Biochemist: The target is an ATPase with chaperone activity from Burkholderiales.

Target sequence: MTSEFQIDIPASFMALYVPPGKIKPTLGQRELAARYELCEDLANLLTEKAANMQFTLGITEELVLAQCEAGLLAEPAVVTPDEARWVVCRLAELLQWPMYQLLQSPAAHTAR

Starting nanobody, numbered sequentially: QVQLQESGGGLVQAGGSLRLSCTTSGFTSGIFLLSWFRQAPGEEREFVGAILLDGGRTYYADSVKGRFTISRDNAKNTFYLQMNSLKTEDTAVYYCAAKAFSTESELLVSYWGQGTQVTVSS

Predicted complex (target, then binder):
């Protein structure tokens, strides 16, 4: 098996770009990897600030995540709505906050 | 607060090059993302590219990838959009933008520049 340049893209992120009933993402591998890297970088960057926001404002983890999502979507948005949701779910995961699973793609899960 | 000012717009022939600058000023400690957007007449504003300040990774829209390059000069608080192989469809007002955490509320806030016109003639 020939080893290629690899970026391990999580299934949850891949799913953002796989239409219902399809197997292949709508983006090529390089573009998909670039979108993933942006979203992962945003999630990691936000960890310190989200923790500070919770401490400074005295608000719940859920409200912090909602504020981060709204801020990511405010114009100018560099991520799509699905990506913003993924970022905050990843952020919750990085912070080990118990609400990250409830926020993961809730629109996509509930759109059925 | 943060102030953004674009410069370097103008008229250029197709196939040509142009470099836009975005100078940041004010208290900038909360900025984490700088980006370029553009808006052509009658169209919605379009993402062009971004640079994440931590680590300096850059990201581009497919329509400009390979032709446009974002860079920064930390000593001058200036970020650039180098535009090569320009096409008439690149004609637009180009905006520099920033995302930051507010020092007062810790909330994410956004800042826009005033825009600079780029016109690509055939």
């Amino acid at each position: 098996m020939t080893s290629e340049f690899q970026i391990d893209i999580p299934a949850s992120f891949m799913a953002l770009y796989v239409p219902p009933g399809k197997i292949k993402p709508t983006l090529g591998q390089r573009e998909l990897a670039a979108r993933y890297e942006l979203c992962e970088d945003l999630a990691n960057l936000l960890t310190e600030k989200a923790a500070n926001m919770q401490f400074t404002l005295g608000i719940t983890e859920e409200l912090v995540l909602a504020q981060c999502e709204a801020g990511l979507l405010a114009e100018p948005a560099v991520v799509t709505p699905d990506e913003a949701r993924w970022v905050v779910c990843r952020l919750a995961e990085l912070l080990q906050w118990p609400m990250y699973q409830l926020l993961q793609s809730p629109a996509a899960h509930t759109a059925r | 607060q943060v102030q953004l000012q674009e410069s370097g717009g103008g008229l250029v022939q197709a196939g040509g090059s142009l470099r836009l600058s975005c100078t940041t000023s004010g208290f900038t400690s909360g900025i984490f993302l700088l980006s370029w957007f553009r808006q052509a007449p009658g169209e919605e504003r379009e993402f062009v590219g971004a640079i994440l300040l931590d680590g300096g990774r850059t990201y581009y829209a497919d329509s400009v990838k390979g032709r446009f390059t974002i860079s920064r000069d930390n000593a001058k608080n200036t970020f650039y959009l180098q535009m090569n192989s320009l096409k008439t469809e690149d004609t637009a007002v180009y905006y520099c933008a920033a995302k930051a955490f507010s020092t007062e509320s810790e909330l994410l806030v956004s800042y826009w520049g005033q825009g600079t016109q780029v016109t690509v003639s055939s």

Structural biologist: Every structure and outcome here is a computed prediction, with no experiment to confirm it.

Biochemist: The first round is L107I, in the binder's CDR3, where leucine rests against target M53 and Q67. Does it help, hurt or make no difference?

Structural biologist: It is predicted to be neutral, so the starting design remains the parent. Isoleucine only grazes those residues, which suggests that a close fit here matters little.

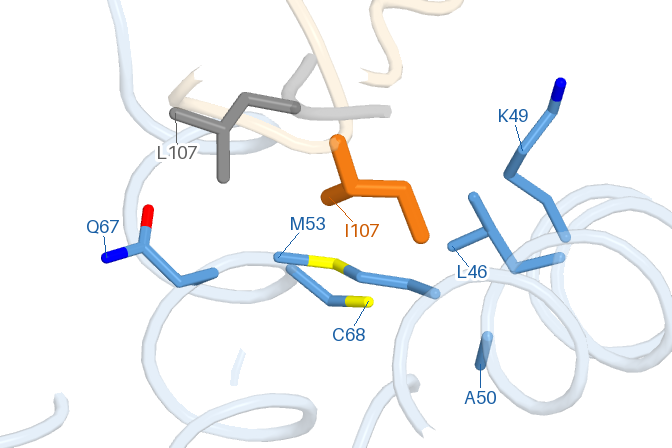
L107I, with the old side chain gray, the new one orange and target residues, including M53 and Q67, blue. In every panel, a dashed line is a polar contact in that particular model; the text counts only contacts that most of the models share.

Biochemist: K99 in CDR3 hydrogen-bonds to the target's backbone at G71, A74 and P76. Would K99W be worth keeping?

Structural biologist: No, predicted binding falls sharply, and the parent stays. The mutant has no reliable placement on the target. A bulky indole probably cannot fit where the slender lysine reaches the backbone.

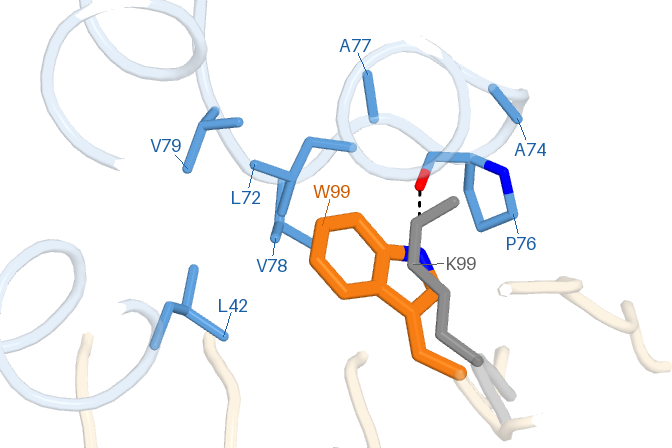
K99W with target L72, A74, P76 and V78.

Biochemist: L33 in CDR1 touches target V78, and L52 in CDR2 lies against target D41 and L45. How do L33V and L52H together affect recognition?

Structural biologist: Modelled recognition suffers, so neither is kept. V33 only skims target L42 and V78, and H52 only skims L38 and D41. Binder F37 and F47 also lose V78. Looser hydrophobic packing is the likely cause, though neither mutation can be singled out.

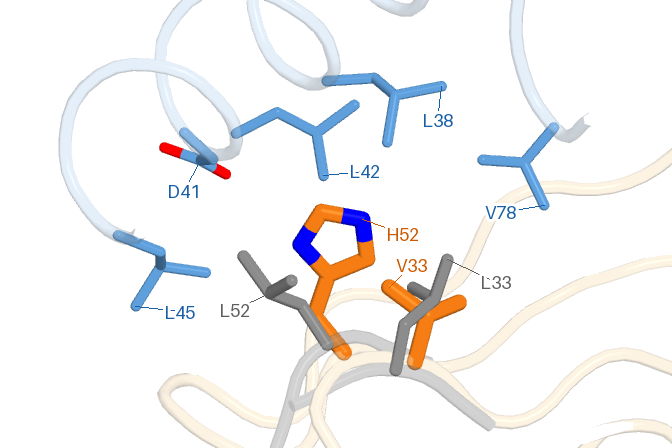
L33V and L52H with target L38, D41, L42, L45 and V78.

Biochemist: R57 in CDR2 forms salt bridges with target E37 and D41, while F101 in CDR3 covers target L45, L46 and K49. Should R57Y with F101Y be avoided?

Structural biologist: Not necessarily; the pair is predicted to be neutral, and the parent stands. Y57 makes no lasting contact and Y101 keeps only K49. Binder F32 gains target L46 and binder D54 replaces L52 against target L45, so neighbours may compensate.

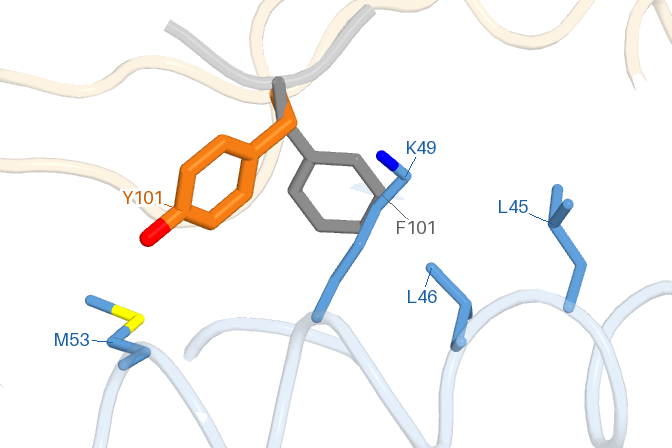
F101Y with target L45, L46, K49 and M53.

Biochemist: G55 in CDR2 has no stable contact with the target. How does G55N rate?

Structural biologist: It helps predicted binding, and this design becomes the parent. Asparagine hydrogen-bonds to target D41, while binder L107 trades target Q67 for L46, K49 and C68. An amide donor suits a carboxylate, though the CDR3 shift may also contribute.

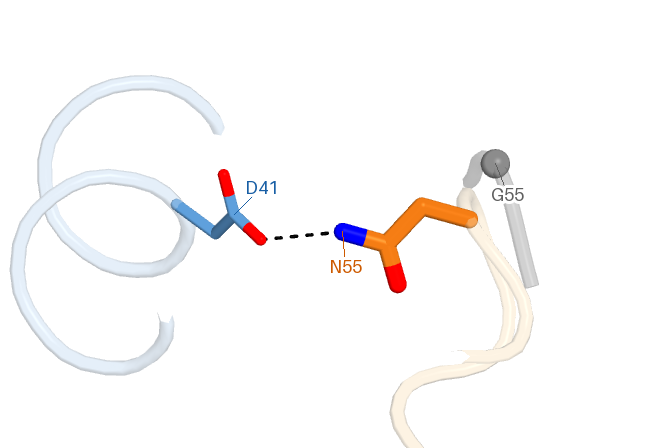
G55N with target D41.

Biochemist: In this parent, binder R57 leans on target E37 and pairs with D41. Is R57N worth adopting?

Structural biologist: Not especially; computed binding barely changes, so arginine stays. N57 hydrogen-bonds to D41, and the salt bridge appears dispensable.

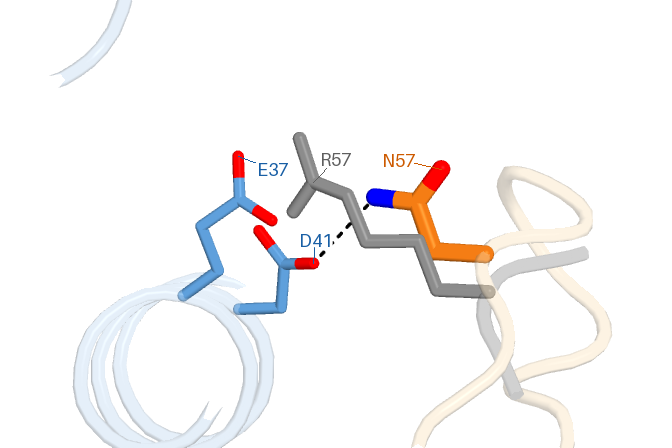
R57N with target E37 and D41.

Biochemist: Binder L52 still sits against target D41 and L45. What does L52K do to recognition?

Structural biologist: Predicted recognition suffers badly, and leucine stays. Lysine touches D41 without forming a salt bridge and loses L45, while CDR3 sheds some packing. Partly burying a charge is probably costly. Together with the round containing L52H, this suggests a preference for a hydrophobic side chain.

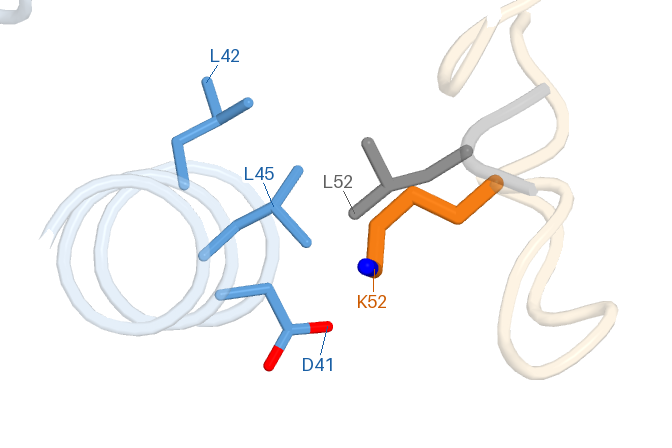
L52K with target D41, L42 and L45.

Biochemist: Binder F101 now touches target L45 and K49, and binder L107 meets L46, K49, M53 and C68. Is F101Y with L107F something to avoid?

Structural biologist: Not necessarily; expected binding is about the same, and the parent is unchanged. Y101 again keeps only K49, while the larger F107 adds target A50 and Q67. The effects may cancel, or both positions may simply be tolerant.

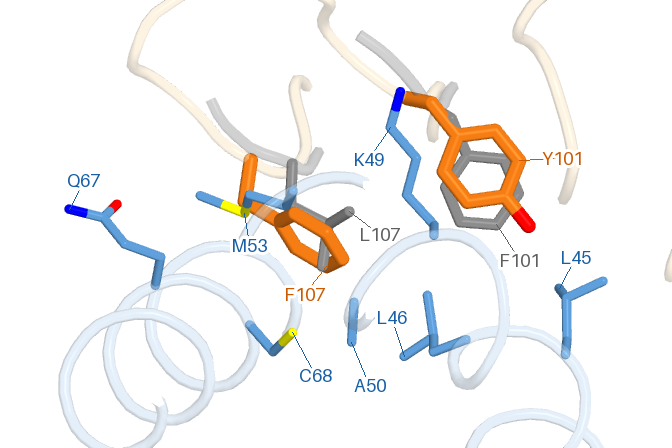
F101Y and L107F with target L45, K49, A50, M53 and Q67.

Biochemist: E104 in CDR3 just brushes target L57. Is E104S helpful, harmful or neutral?

Structural biologist: Neutral in the prediction, so it is not carried forward. Serine lightly touches target M53 and L57. At this edge of the interface, the charge seems to do little.

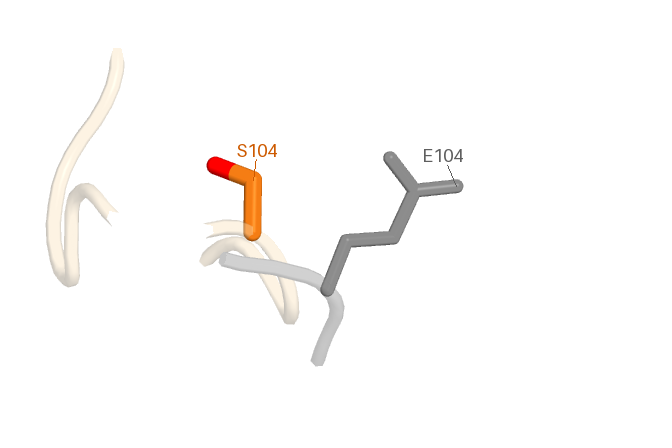
E104S, with no target residue near enough to draw.

Biochemist: Binder K99 has those backbone hydrogen bonds to target G71, A74 and P76. Would K99H be worth keeping?

Structural biologist: Not especially; predicted binding hardly moves, and lysine stays. Histidine gives up the bonds and lies against target P76 and V78. Binder R45 gains a salt bridge to target E75, while binder N55 loses its bond to D41. The compact ring apparently fits where tryptophan does not, with new contacts offsetting the losses.

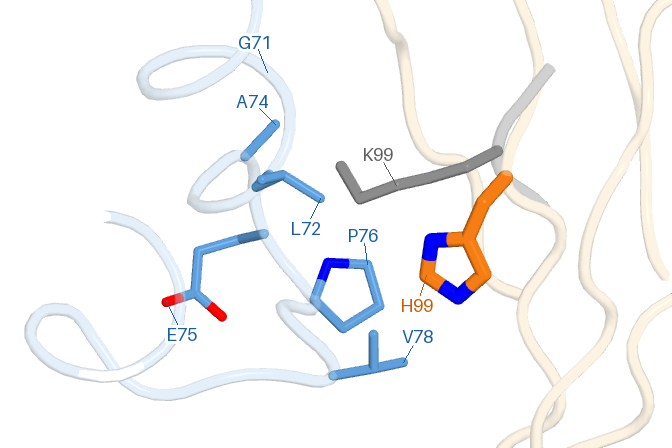
K99H with target G71, A74, E75, P76 and V78.

Biochemist: How does L107V affect recognition, given the binder leucine's contacts with target L46, K49, M53 and C68?

Structural biologist: Modelled recognition looks essentially the same, so the parent holds. The shorter valine scarcely reaches M53. With isoleucine and phenylalanine also tolerated, hydrophobic size seems unimportant here.

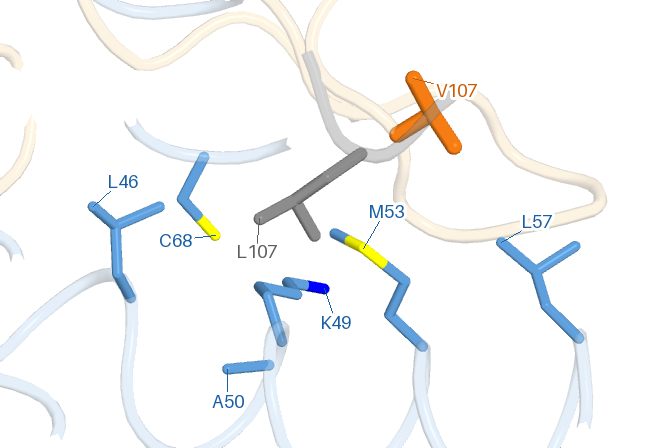
L107V with target L46, K49, M53 and C68.

Biochemist: Back at binder E104, with its glancing contact to target L57, should E104Q be avoided?

Structural biologist: Not necessarily; it is computed to be neutral, and glutamate stays. Glutamine has no persistent target contact, again suggesting that this charge is optional.

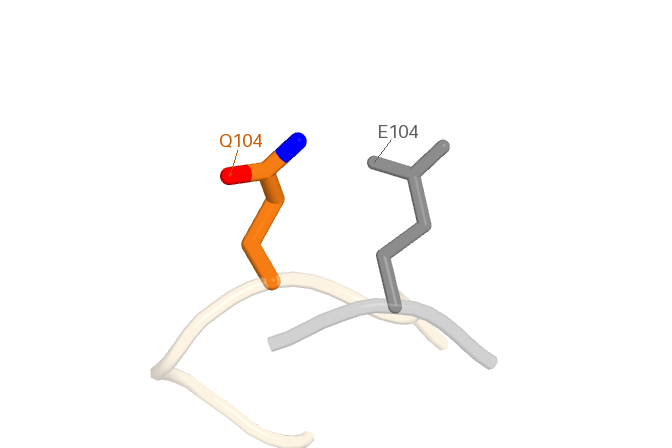
E104Q, with no target residue near enough to draw.

Biochemist: K99A trims the binder lysine that bonds to target G71, A74 and P76 down to a methyl group. How does it rate?

Structural biologist: It hurts predicted binding severely and is dropped. No dependable bound arrangement emerges. Presumably alanine supplies neither lysine's hydrogen bonds nor histidine's packing.

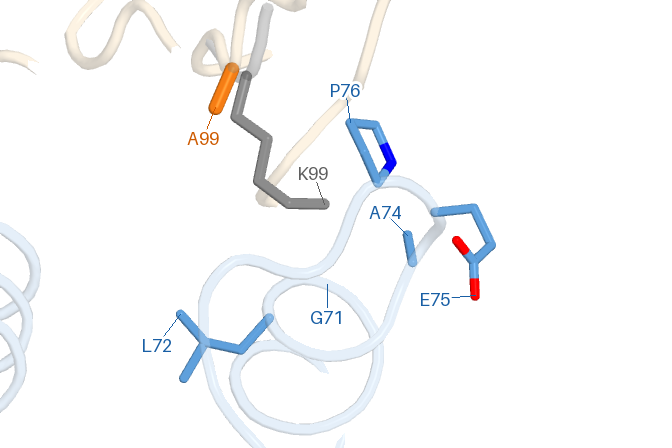
K99A with target G71, A74 and P76.

Biochemist: D54 in CDR2 rests on target L45. Is D54E worth adopting?

Structural biologist: Not especially; expected binding barely changes, so aspartate stays. Glutamate only grazes L45, and a longer acid probably has nothing more to offer a leucine.

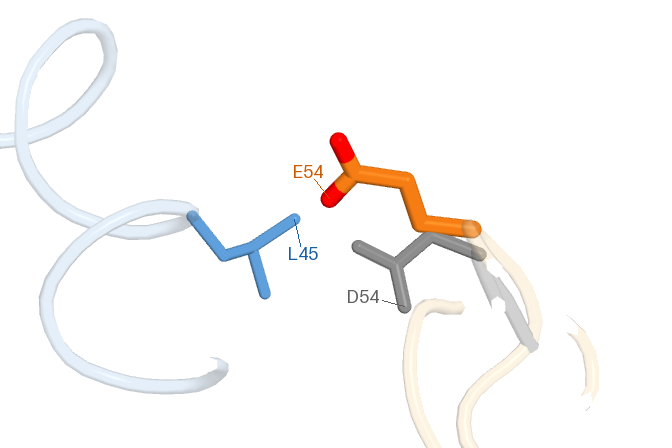
D54E with target L45.

Biochemist: S110 in CDR3 hydrogen-bonds to the backbone of target E75. What does S110D mean for recognition?

Structural biologist: Predicted recognition suffers, and serine stays. Aspartate presses against target E75 and P76 without that bond. It lacks serine's hydroxyl donor and brings negative charge near a glutamate, either of which could explain the decline.

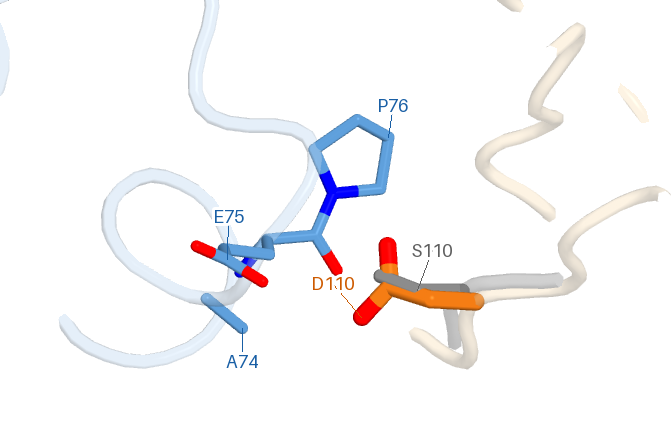
S110D with target A74, E75 and P76.

Biochemist: Binder N55 bonds to target D41, and A97 in CDR3 touches target P76. Should N55D with A97Y be avoided?

Structural biologist: Yes, modelled binding drops steeply, so the parent stands. The complex is too uncertain to read contacts from. Aspartate might repel D41 and tyrosine might crowd P76, but their effects cannot be separated.

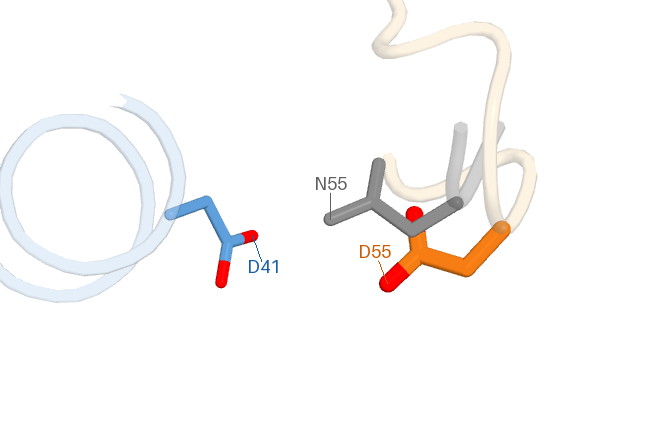
N55D with target D41.

Biochemist: S105 in CDR3 makes faint contact with target L57 and Q67. Does S105I help, hurt or do neither?

Structural biologist: It helps in the prediction and joins G55N in the parent. Isoleucine settles against target I59 and L63. Covering that hydrophobic patch probably outweighs the packing lost by binder L107 and L108.

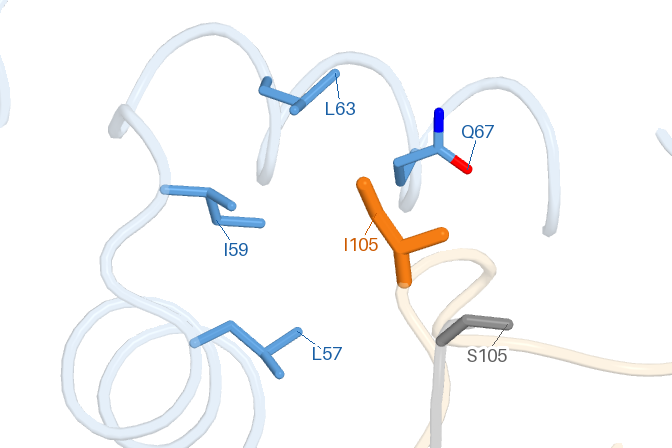
S105I with target L57, I59, L63 and Q67.

Biochemist: Neither G30 in CDR1 nor L53 in CDR2 consistently touches the target. Would G30S with L53P be worth keeping?

Structural biologist: Yes, predicted binding improves, and both are kept. Neither new residue holds a target contact, so direct interactions don't explain it. Binder F32 gains target L42 and L46, and L52 gains L45, while binder F101 loses L45 and L108 loses L72. Both mutations restrict backbone freedom and may settle the loops, but neither can take the credit alone.

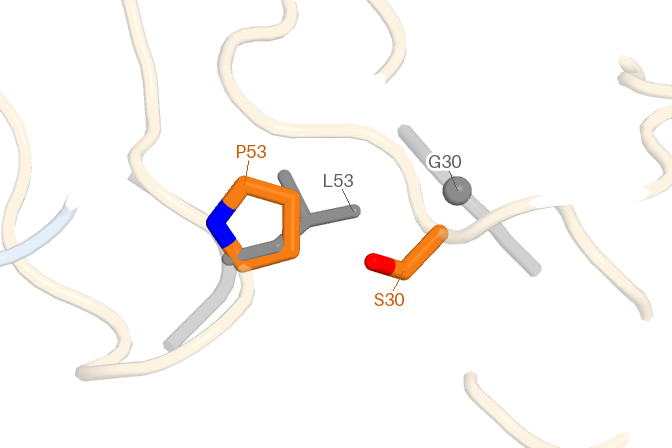
G30S and L53P, with no target residue near enough to draw.

Biochemist: Which design comes out best overall?

Structural biologist: The one carrying G30S, L53P, G55N and S105I. Its predicted binding is far better than the starting design's, and its interface is modelled with confidence.

Final sequence: QVQLQESGGGLVQAGGSLRLSCTTSGFTSSIFLLSWFRQAPGEEREFVGAILPDNGRTYYADSVKGRFTISRDNAKNTFYLQMNSLKTEDTAVYYCAAKAFSTEIELLVSYWGQGTQVTVSS

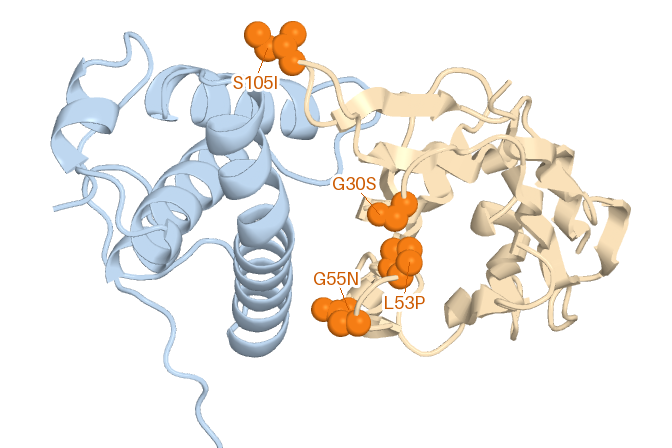
The final complex, with the target pale blue, the binder pale orange and the side chains changed from the start as orange spheres.

Biochemist: What does this target want from a binder?

Structural biologist: The predictions favor a close fit around the target's G71 to V78 stretch. Binder K99 bonds to its backbone, with L33, F37, F47, A97 and W112 packed around P76 and V78. Position 99 accepts lysine or histidine, and serine suits position 110.

Along the target helix from E37 to L46, they favor hydrophobic binder residues, F32 and L52, against the leucines, and hydrogen-bond donors such as Y59 and R57 facing D41. Asparagine is favored over glycine at binder position 55, although its bond to D41 is not evident in the final complex. A hydrophobic side chain suits position 105, where isoleucine ends up against target M53, L63 and Q67. Binder S30 and P53 are favored as a pair, while positions 54, 57, 101, 104 and 107 tolerate the replacements tried.

The predictions argue against tryptophan or alanine at binder position 99, lysine at 52 and aspartate at 110, and against the pairs L33V with L52H and N55D with A97Y.